# Mutations at the interface of a minibinder with dynein light chain

The target was a dynein light chain from Eumetazoa, a small subunit of the dynein motor complex. Its binding site comprised an exposed β-strand edge, a neighbouring surface of aromatic and aliphatic side chains, and a loop near the N-terminus.

Target sequence: MADEEAGKEGEKKIVHVYPLVKHTDMNEEMRIEAIELSITACEKYSSNYEHAAKIIKENMDKKFGIYWHVVVGEGFGFEVSYETENILYLFFAGNLAIVLWKCS

Starting sequence of the 89-residue minibinder: GSKVMVEYEVTLPFSPDMKNSDVIAAAAKEAGLDEDEKKIVDKLVDKLKEKREKDGAKNALALEQKKDGSAWIALLLDGDKLTVSVIKQ

A model of the two together, with the target as the first chain:
């Protein structure tokens, strides 16, 4: 009876405990790899997001072709045009935004 | 532990001549926006309009976190659809 609140909020108040993958148009293989890589790198290098971004970019370049770009951080704003089928953006660990995109 | 994020989302038709106030109103209806969040939405709509007008961009992402860290605001341009996401903590 204490749980009556859950059913009335509707789909507009989605609560996420794990990484929130907001958007990706990547194919399935690329999507799985990019998400796992992003989470792993940011967990391992949680005190140096510039290094995490470099690791993500280098691995994406090796596996899926060059010209990947990666931003990892908090407290920023940016904008980018991207190639279709080559973007992922997600939020992780509360405040962290991670954006991967390909642009030649 | 895990951090909890609550997301709100609205999708509108996109046009370079659409009013920014219409985007702000739709996002505020879905998420409730304070004045700083409204300013961010306004700014990001302008950035996407510029991408469409200057570069003909069909696909673009603009996002910004509030200075106090309480929310991310993201606008995704996908062809003629504009999706506004407000991610609160």
């Amino acid at each position: 009876m204490a749980d009556e609140e859950a059913g009335k909020e509707g789909e507009k108040k989605i609560v996420h405990v794990y990484p929130l993958v907001k958007h990706t148009d990547m194919n399935e293989e690329m999507r799985i790899e990019a998400i796992e890589l992003s989470i792993t790198a940011c967990e391992k290098y949680s005190s140096n997001y510039e290094h995490a971004a470099k690791i993500i970019k280098e691995n994406m370049d090796k596996k899926f072709g060059i010209y990947w770009h990666v931003v990892v951080g908090e407290g920023f704003g940016f904008e980018v045009s991207y190639e279709t089928e080559n973007i992922l953006y997600l939020f992780f660990a509360g405040n962290l935004a991670i954006v991967l995109w390909k642009c030649s | 532990g895990s951090k909890v994020m609550v997301e709100y989302e609205v999708t509108l038709p996109f046009s370079p001549d659409m009013k920014n106030s219409d985007v702000i109103a739709a996002a505020a209806k879905e998420a409730g926006l304070d004045e700083d969040e409204k300013k961010i939405v306004d700014k990001l709509v302008d950035k996407l309009k510029e991408k469409r007008e200057k570069d003909g961009a069909k696909n673009a992402l603009a996002l910004e976190q509030k200075k106090d860290g309480s929310a991310w605001i993201a606008l995704l341009l996908d062809g003629d659809k504009l999706t506004v996401s407000v991610i609160k903590q």

The binder's second strand paired with the target backbone from Phe76 to Tyr82, while its N-terminal segment ran beside target Lys13 to His16. Each candidate was made by mutating the working design, the highest-ranked binder up to that point, and was compared with it. All structures and effects on binding were computed, and experiments would be needed to confirm them.

## Methionine 5 to alanine, leucine 63 to arginine and tryptophan 72 to glutamine

All three original residues touched target Phe91. Met5, in the N-terminal loop, also met target Gly94; Leu63, on the second strand, met target Phe78; and Trp72, on the third, covered target Phe76 and Ala97. The candidate ranked far below the starting design, and no reliable complex was predicted. Removing hydrophobic cover while placing a charge against aromatic rings was probably costly, although the individual effects could not be separated.

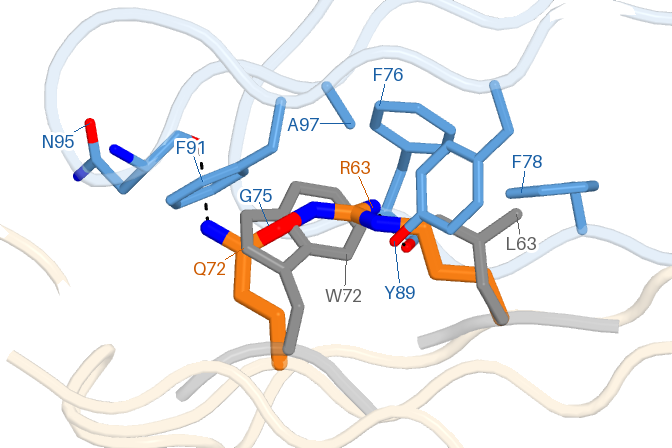
Leucine 63 to arginine and tryptophan 72 to glutamine, with old side chains in gray, new ones in orange and target residues, including Phe76, Phe78 and Phe91, in blue. In every panel, a dashed line is a polar contact in that particular model; the text goes by what most predictions agree on, which may be fewer bonds.

## Methionine 5 to phenylalanine and valine 6 to methionine

Besides touching target Phe91 and Gly94, Met5 made a backbone hydrogen bond to target His16. Val6, on the first strand, rested against target Lys13. Predicted binding was essentially unchanged, and the starting design was retained. Binder Phe5 kept the backbone bond but turned toward target His16, Val17, Tyr18 and Leu20, while Met6 spanned target Lys13 to Val15. The new packing may simply have offset what was lost.

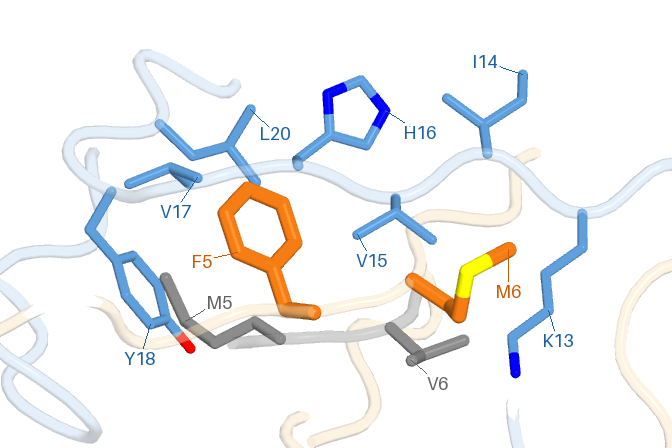
Methionine 5 to phenylalanine and valine 6 to methionine, beside target Lys13 to Tyr18 and Leu20.

## Glutamate 7 to tyrosine, asparagine 59 to threonine and serine 85 to proline

Target Lys22 formed a salt bridge with Glu7 on the binder's first strand and a hydrogen bond with Ser85 on its fourth. Asn59, on the second strand, paired with the backbone of target Tyr82. This candidate ranked lower and could not be placed on the target with confidence. Lys22 would have lost both of these partners, and proline, which lacks an amide hydrogen, may also have disturbed the binder's sheet.

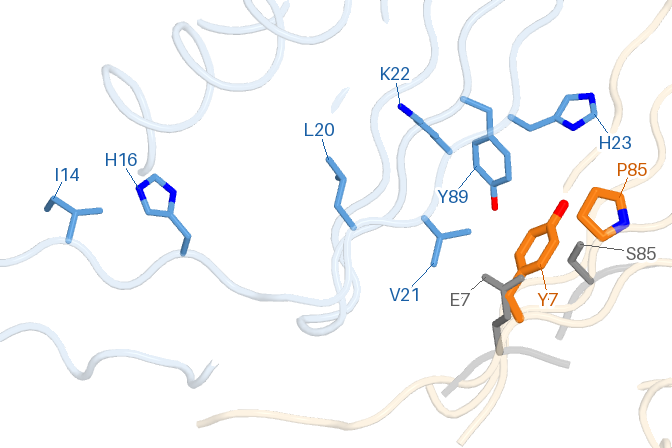
Glutamate 7 to tyrosine and serine 85 to proline, near target Ile14, Leu20, Lys22 and Tyr89.

## Glutamate 9 to arginine, glutamate 30 to lysine and glutamate 64 to serine

Glu9, on the first strand, also formed a salt bridge with target Lys22. Glu30, in the first helix, had no stable target contact, and Glu64, on the second strand, lay against target Gly77. The combination was computed to be unfavorable, and its binding geometry was uncertain. A shift toward positive charge plausibly suited the lysine-rich N-terminal region of the target poorly.

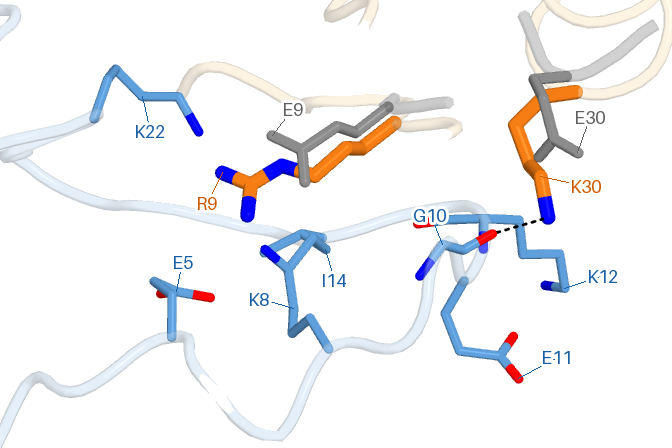
Glutamate 9 to arginine and glutamate 30 to lysine, with target Glu11, Lys12, Ile14 and Lys22.

## Glutamate 7 to aspartate, leucine 63 to isoleucine and aspartate 78 to glutamate

Glu7 touched target Ile14, Leu20 and Lys22, and Leu63 sat against target Phe78 and Phe91. Asp78, on the third strand, made no lasting contact. Predicted binding was greatly improved, and this candidate became the working design.

Binder Ile63 retained the leucine's contacts and added target Tyr89. Asp7 kept the salt bridge to target Lys22 while its backbone bond moved from target Ile14 to Lys13, and Glu78 lay near the like-charged target Asp25. Elsewhere, binder Asn59 gained a hydrogen bond to target Thr84, and binder Trp72 reached target Glu74. Isoleucine is β-branched and favors strands, which made it a plausible contributor, but the gain belonged to the three mutations together.

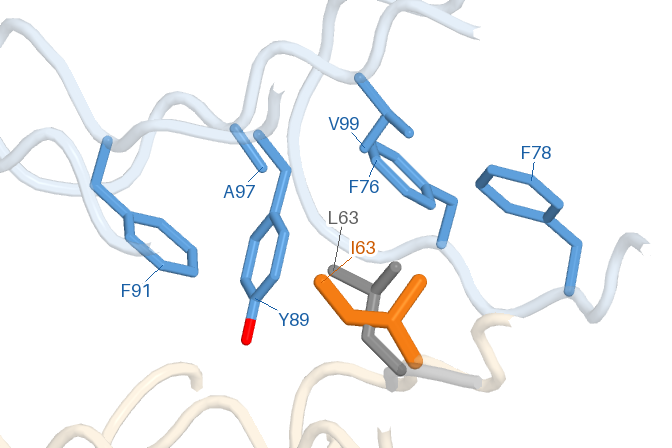
Leucine 63 to isoleucine, among target Phe76, Phe78, Tyr89 and Phe91.

## Leucine 61 to methionine and isoleucine 63 to leucine

These residues projected from the same face of the second strand, Leu61 toward target Ile87 and Tyr89, and Ile63 toward target Phe78, Tyr89 and Phe91. The candidate scored below the working design. Met61 additionally reached target Phe78 and Val99, but Leu63 touched only target Phe76 and Phe78. The longer reach of methionine apparently did not compensate for the altered packing at position 63.

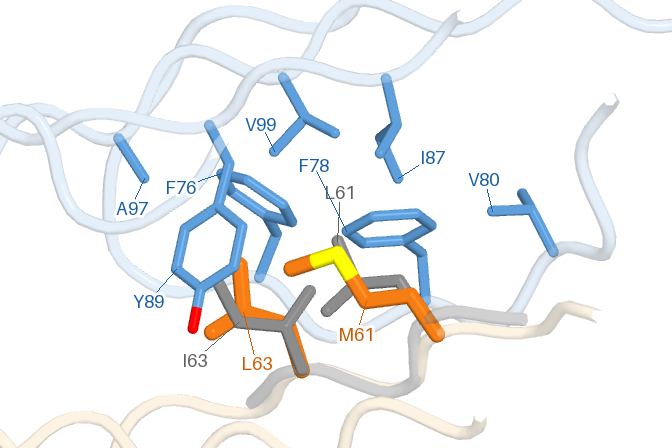
Leucine 61 to methionine and isoleucine 63 to leucine, with target Phe76, Phe78, Ile87, Tyr89 and Val99.

## Leucine 61 to arginine, isoleucine 63 to tyrosine and glutamine 89 to alanine

Leu61 and Ile63 covered the hydrophobic surface around target Tyr89, while the binder's C-terminal Gln89 hydrogen-bonded to target Gly94 and Asn95. The candidate ranked far worse, with no dependable model of the complex. A buried charge and a bulky ring may have obstructed strand pairing, and alanine could not supply the glutamine's side-chain hydrogen bonds.

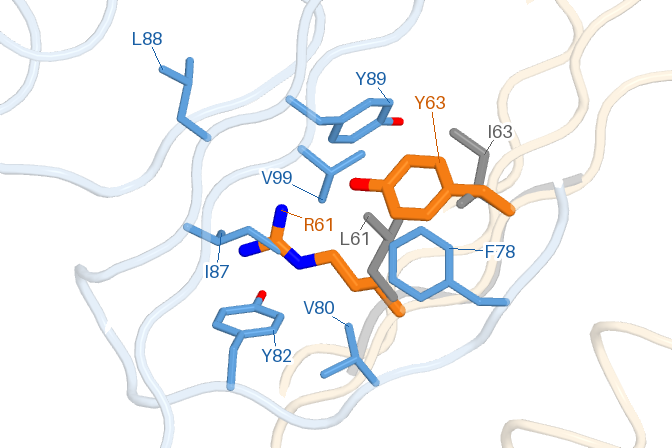
Leucine 61 to arginine and isoleucine 63 to tyrosine, superimposed on the earlier design's pose near target Phe78, Val80, Ile87 and Tyr89.

## Tyrosine 8 to arginine, glutamate 30 to asparagine and isoleucine 63 to valine

In the working design, Tyr8 on the first strand leaned on target Lys12, Glu30 hydrogen-bonded to the backbone of target Glu11, and Ile63 occupied the aromatic patch. Predicted binding was sharply reduced. Neither Arg8 nor Asn30 held a target contact, and Val63 fell short of target Phe91. Binder Gln65 also lost its backbone bond to target Phe76, suggesting that the interface had loosened in several places despite the retained β-branching.

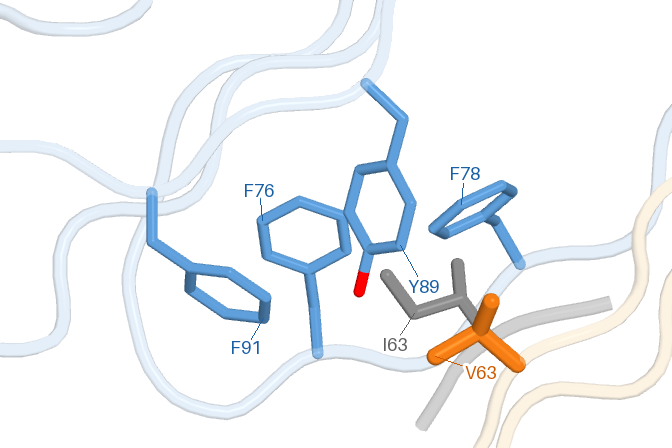
Isoleucine 63 to valine, facing target Phe76, Phe78, Tyr89 and Phe91.

## Valine 4 to lysine, aspartate 7 to proline and isoleucine 63 to leucine

Val4, in the N-terminal loop, grazed target Ile14, Val15 and Val17. Asp7 bonded to target Lys13 and Lys22, and Ile63 met target Phe78, Tyr89 and Phe91. This candidate ranked lower. Lys4 and Pro7 made no persistent contacts, while Leu63 exchanged target Tyr89 for Phe76. Proline's lack of both a charge and a backbone donor offered one explanation, though the return to leucine may have contributed.

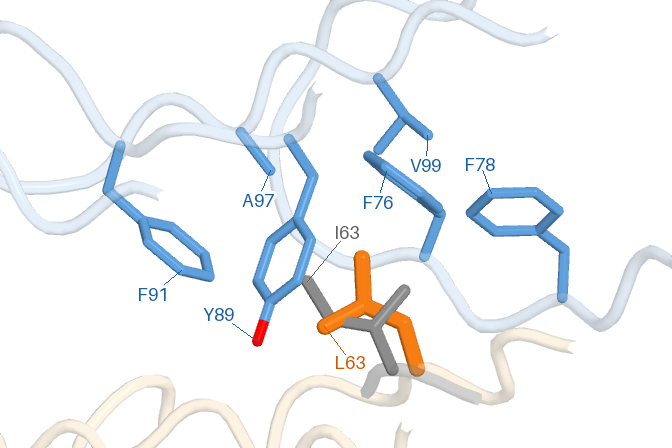
Isoleucine 63 to leucine, against target Phe76, Phe78, Tyr89 and Phe91.

## Alanine 57 to valine

Ala57, in the loop before the second strand, lightly touched target Ser81. The candidate scored level with the working design and was not adopted. Val57 rested more fully on that serine, but a small polar partner probably offered little hydrophobic surface to bury.

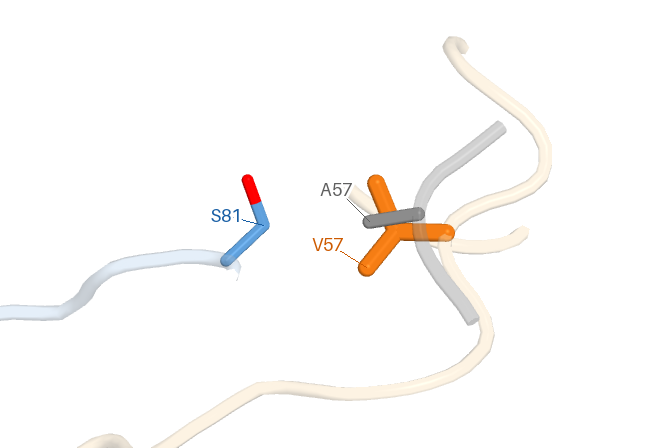
Alanine 57 to valine, next to target Ser81.

## Tyrosine 8 to tryptophan, isoleucine 63 to methionine and serine 85 to threonine

Tyr8 contacted target Lys12, Ile63 sat in the aromatic patch, and Ser85 hydrogen-bonded to target Lys22. The mutations were computed to be strongly unfavorable. Met63 kept the isoleucine's partners, but Trp8 had no consistent contact and Thr85 lost the hydrogen bond. The salt bridge from binder Glu9 to target Lys22 also disappeared, so weaker engagement of that lysine may have mattered, as may the flexibility of methionine.

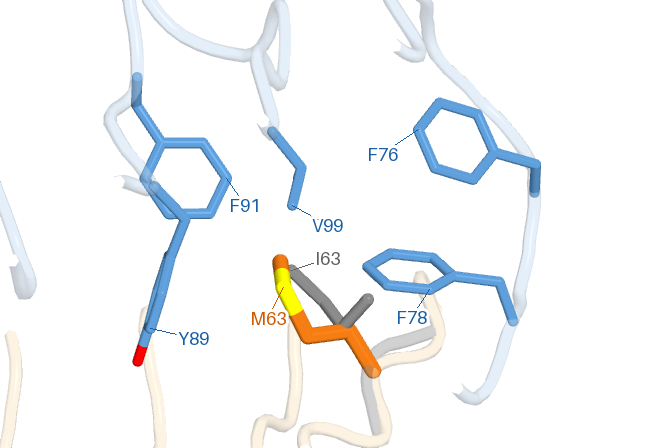
Isoleucine 63 to methionine, with target Phe78, Tyr89 and Phe91.

## Glutamate 64 to aspartate

Glu64 lay against target Gly77, within the paired strands. Shortening it reduced predicted binding. Asp64 still touched the glycine, although neighbouring binder Ile63 lost contact with target Tyr89. Because the charge was conserved, the poorer strand propensity of aspartate was a possible cause.

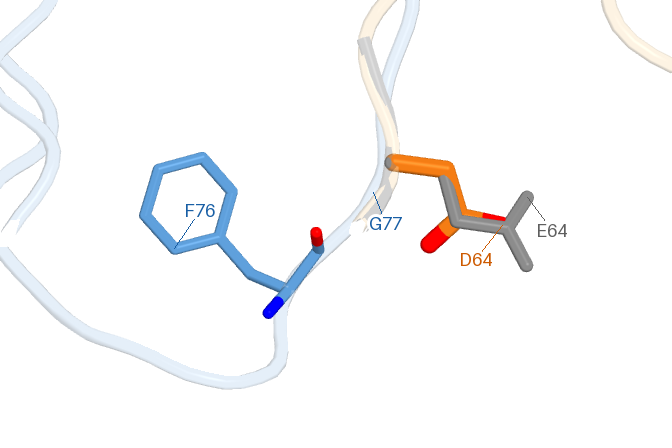
Glutamate 64 to aspartate near target Phe76 and Gly77, with the old binder superimposed on the new pose.

## Isoleucine 63 to tyrosine and glutamine 89 to serine

Ile63 touched target Phe78, Tyr89 and Phe91, and binder Gln89 bonded to the target loop at Gly94 and Asn95. The candidate scored far below the working design and yielded no trustworthy bound structure. Both candidates with Tyr63 had behaved this way, suggesting that the ring was too large, but both had also lost Gln89.

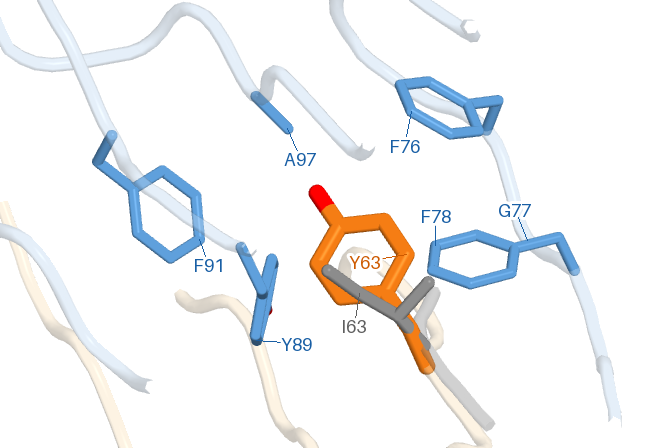
Isoleucine 63 to tyrosine, among target Phe76, Phe78, Tyr89 and Phe91.

## Glutamate 78 to methionine

Binder Glu78 placed its negative charge close to target Asp25. The methionine candidate ranked worse. Met78 removed the apparent repulsion and settled against target His23, so the contacts did not explain the result.

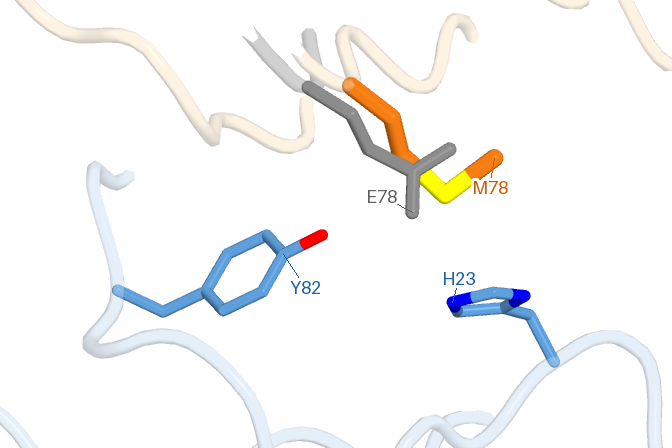
Glutamate 78 to methionine, beside target His23 and Tyr82.

## Valine 6 to glutamate

Val6, at the start of the first strand, touched target Lys12 in the working design. The mutation was computed to be favorable and was carried forward. Glu6 only brushed target Lys13, while binder Asp7 and Ile87 both gained contact with target Leu20. A polar side chain may have suited this position beside a charged loop better than valine did, even without a direct bond.

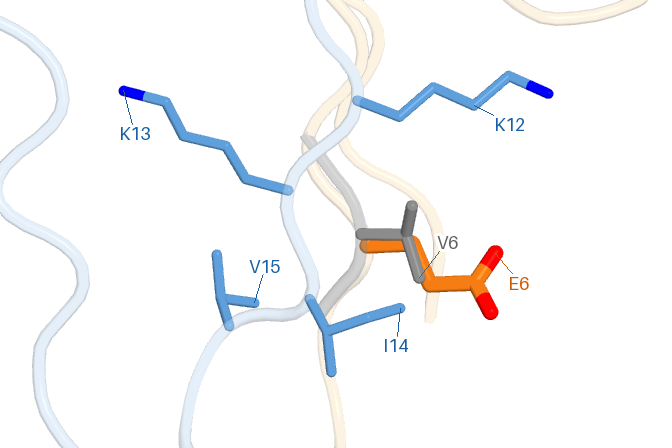
Valine 6 to glutamate, alongside target Lys12, Lys13, Ile14 and Val15.

## Alanine 60 to glutamine

Ala60, on the second strand, made marginal contact with target Val80, Ser81 and Tyr82. Predicted binding was about the same, and alanine was retained. Gln60 skimmed those residues and target Glu79, suggesting that the position had room for a longer side chain but offered it no firm partner.

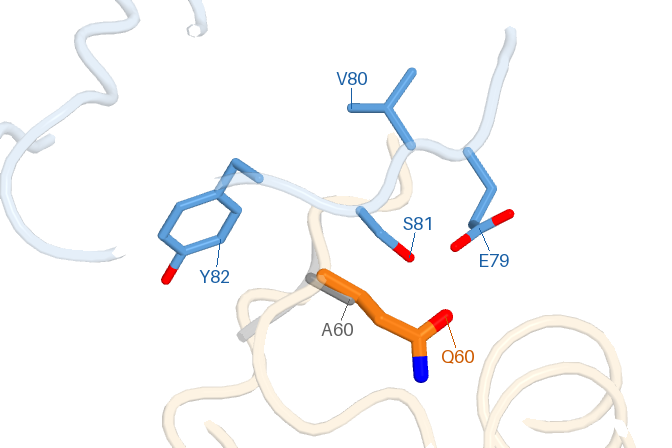
Alanine 60 to glutamine, opposite target Glu79 to Tyr82.

## Glutamate 6 to glutamine

Glu6 had only a glancing contact with target Lys13. Its neutral counterpart ranked about equally and was not adopted. Gln6 had no stable target contact, and the similar ranking implied that the negative charge was dispensable.

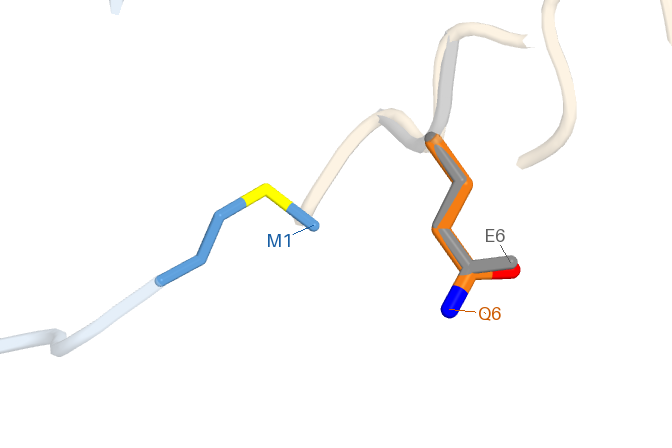
Glutamate 6 to glutamine, shown with target Met1 and the old binder superimposed on the new pose.

## Glutamate 6 to arginine

This mutation reversed the charge of Glu6 beside target Lys13. Predicted binding was again essentially unchanged, so glutamate remained. Arg6 found no lasting partner. With acidic, neutral and basic residues ranking alike, the earlier gain over valine probably reflected polarity more than any particular charge.

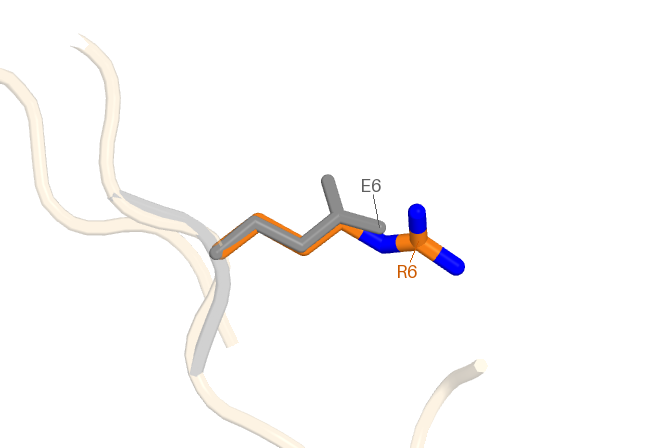
Glutamate 6 to arginine, with no target residue near enough to be drawn.

## Lysine 51 to leucine and leucine 61 to isoleucine

Lys51, in the second helix, lay over target Glu79 and Val80. Leu61 paired with the backbone of target Val80 and touched target Ile87 and Tyr89. The candidate ranked higher and became the working design. Both new residues kept the same partners, so the contacts alone did not account for the gain. Leucine may have covered target Val80 more suitably, and isoleucine may have steadied the strand, but neither was tested alone.

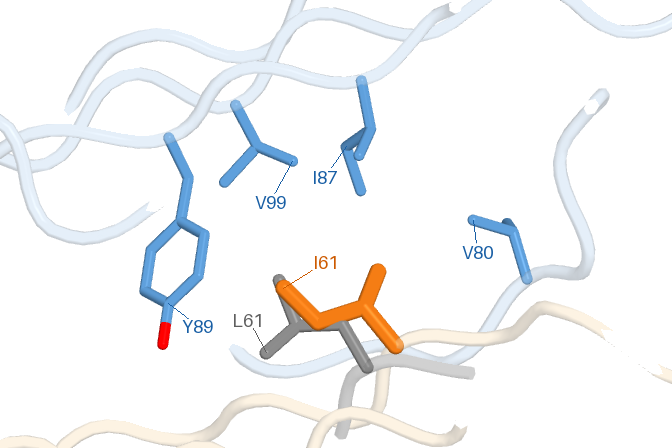
Leucine 61 to isoleucine, with target Val80, Ile87, Tyr89 and Val99.

## The final design and the preferences of the target

Sequence of the highest-ranked design: GSKVMEDYEVTLPFSPDMKNSDVIAAAAKEAGLDEDEKKIVDKLVDKLKELREKDGAKNAIAIEQKKDGSAWIALLLEGDKLTVSVIKQ

This design ranked far above the start, and its interface was predicted with confidence. It carried valine 6 to glutamate, glutamate 7 to aspartate, lysine 51 to leucine, leucine 61 to isoleucine, leucine 63 to isoleucine and aspartate 78 to glutamate. In its model, binder Glu6 formed a salt bridge with target Lys12, and binder Ile63 no longer touched target Tyr89, which cautioned against resting an explanation on any single contact.

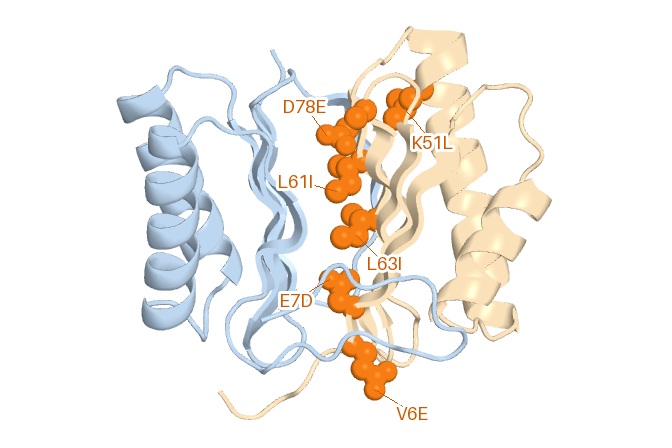
The final complex, with the target in pale blue, the binder in pale orange and side chains differing from the start as orange spheres.

The predictions favored a binder strand paired with target Phe76 to Tyr82 through binder positions 59, 61, 63 and 65. Medium-sized aliphatic residues at 61 and 63, both isoleucine in the best design, covered the hydrophobic surface, supported by binder Trp72 and Leu51. Around this core, the higher-ranked designs kept acidic residues at 7 and 9 and serine at 85 facing target Lys22, and glutamine at 89 beside target Asn95. Binder position 6 favored a polar residue regardless of charge, while glutamate scored above aspartate at 64 and above methionine at 78.

The predictions disfavored arginine at binder positions 61 or 63, replacement of Ile63 by leucine, valine, methionine or tyrosine, loss of Trp72, proline within the strands, and removal of the partners of target Lys22. These warnings came from combined mutations, so the share of each remained uncertain. Overall, the models favored an intact paired strand, closely fitted aliphatic side chains over the aromatic patch, and acidic partners for the neighbouring lysine.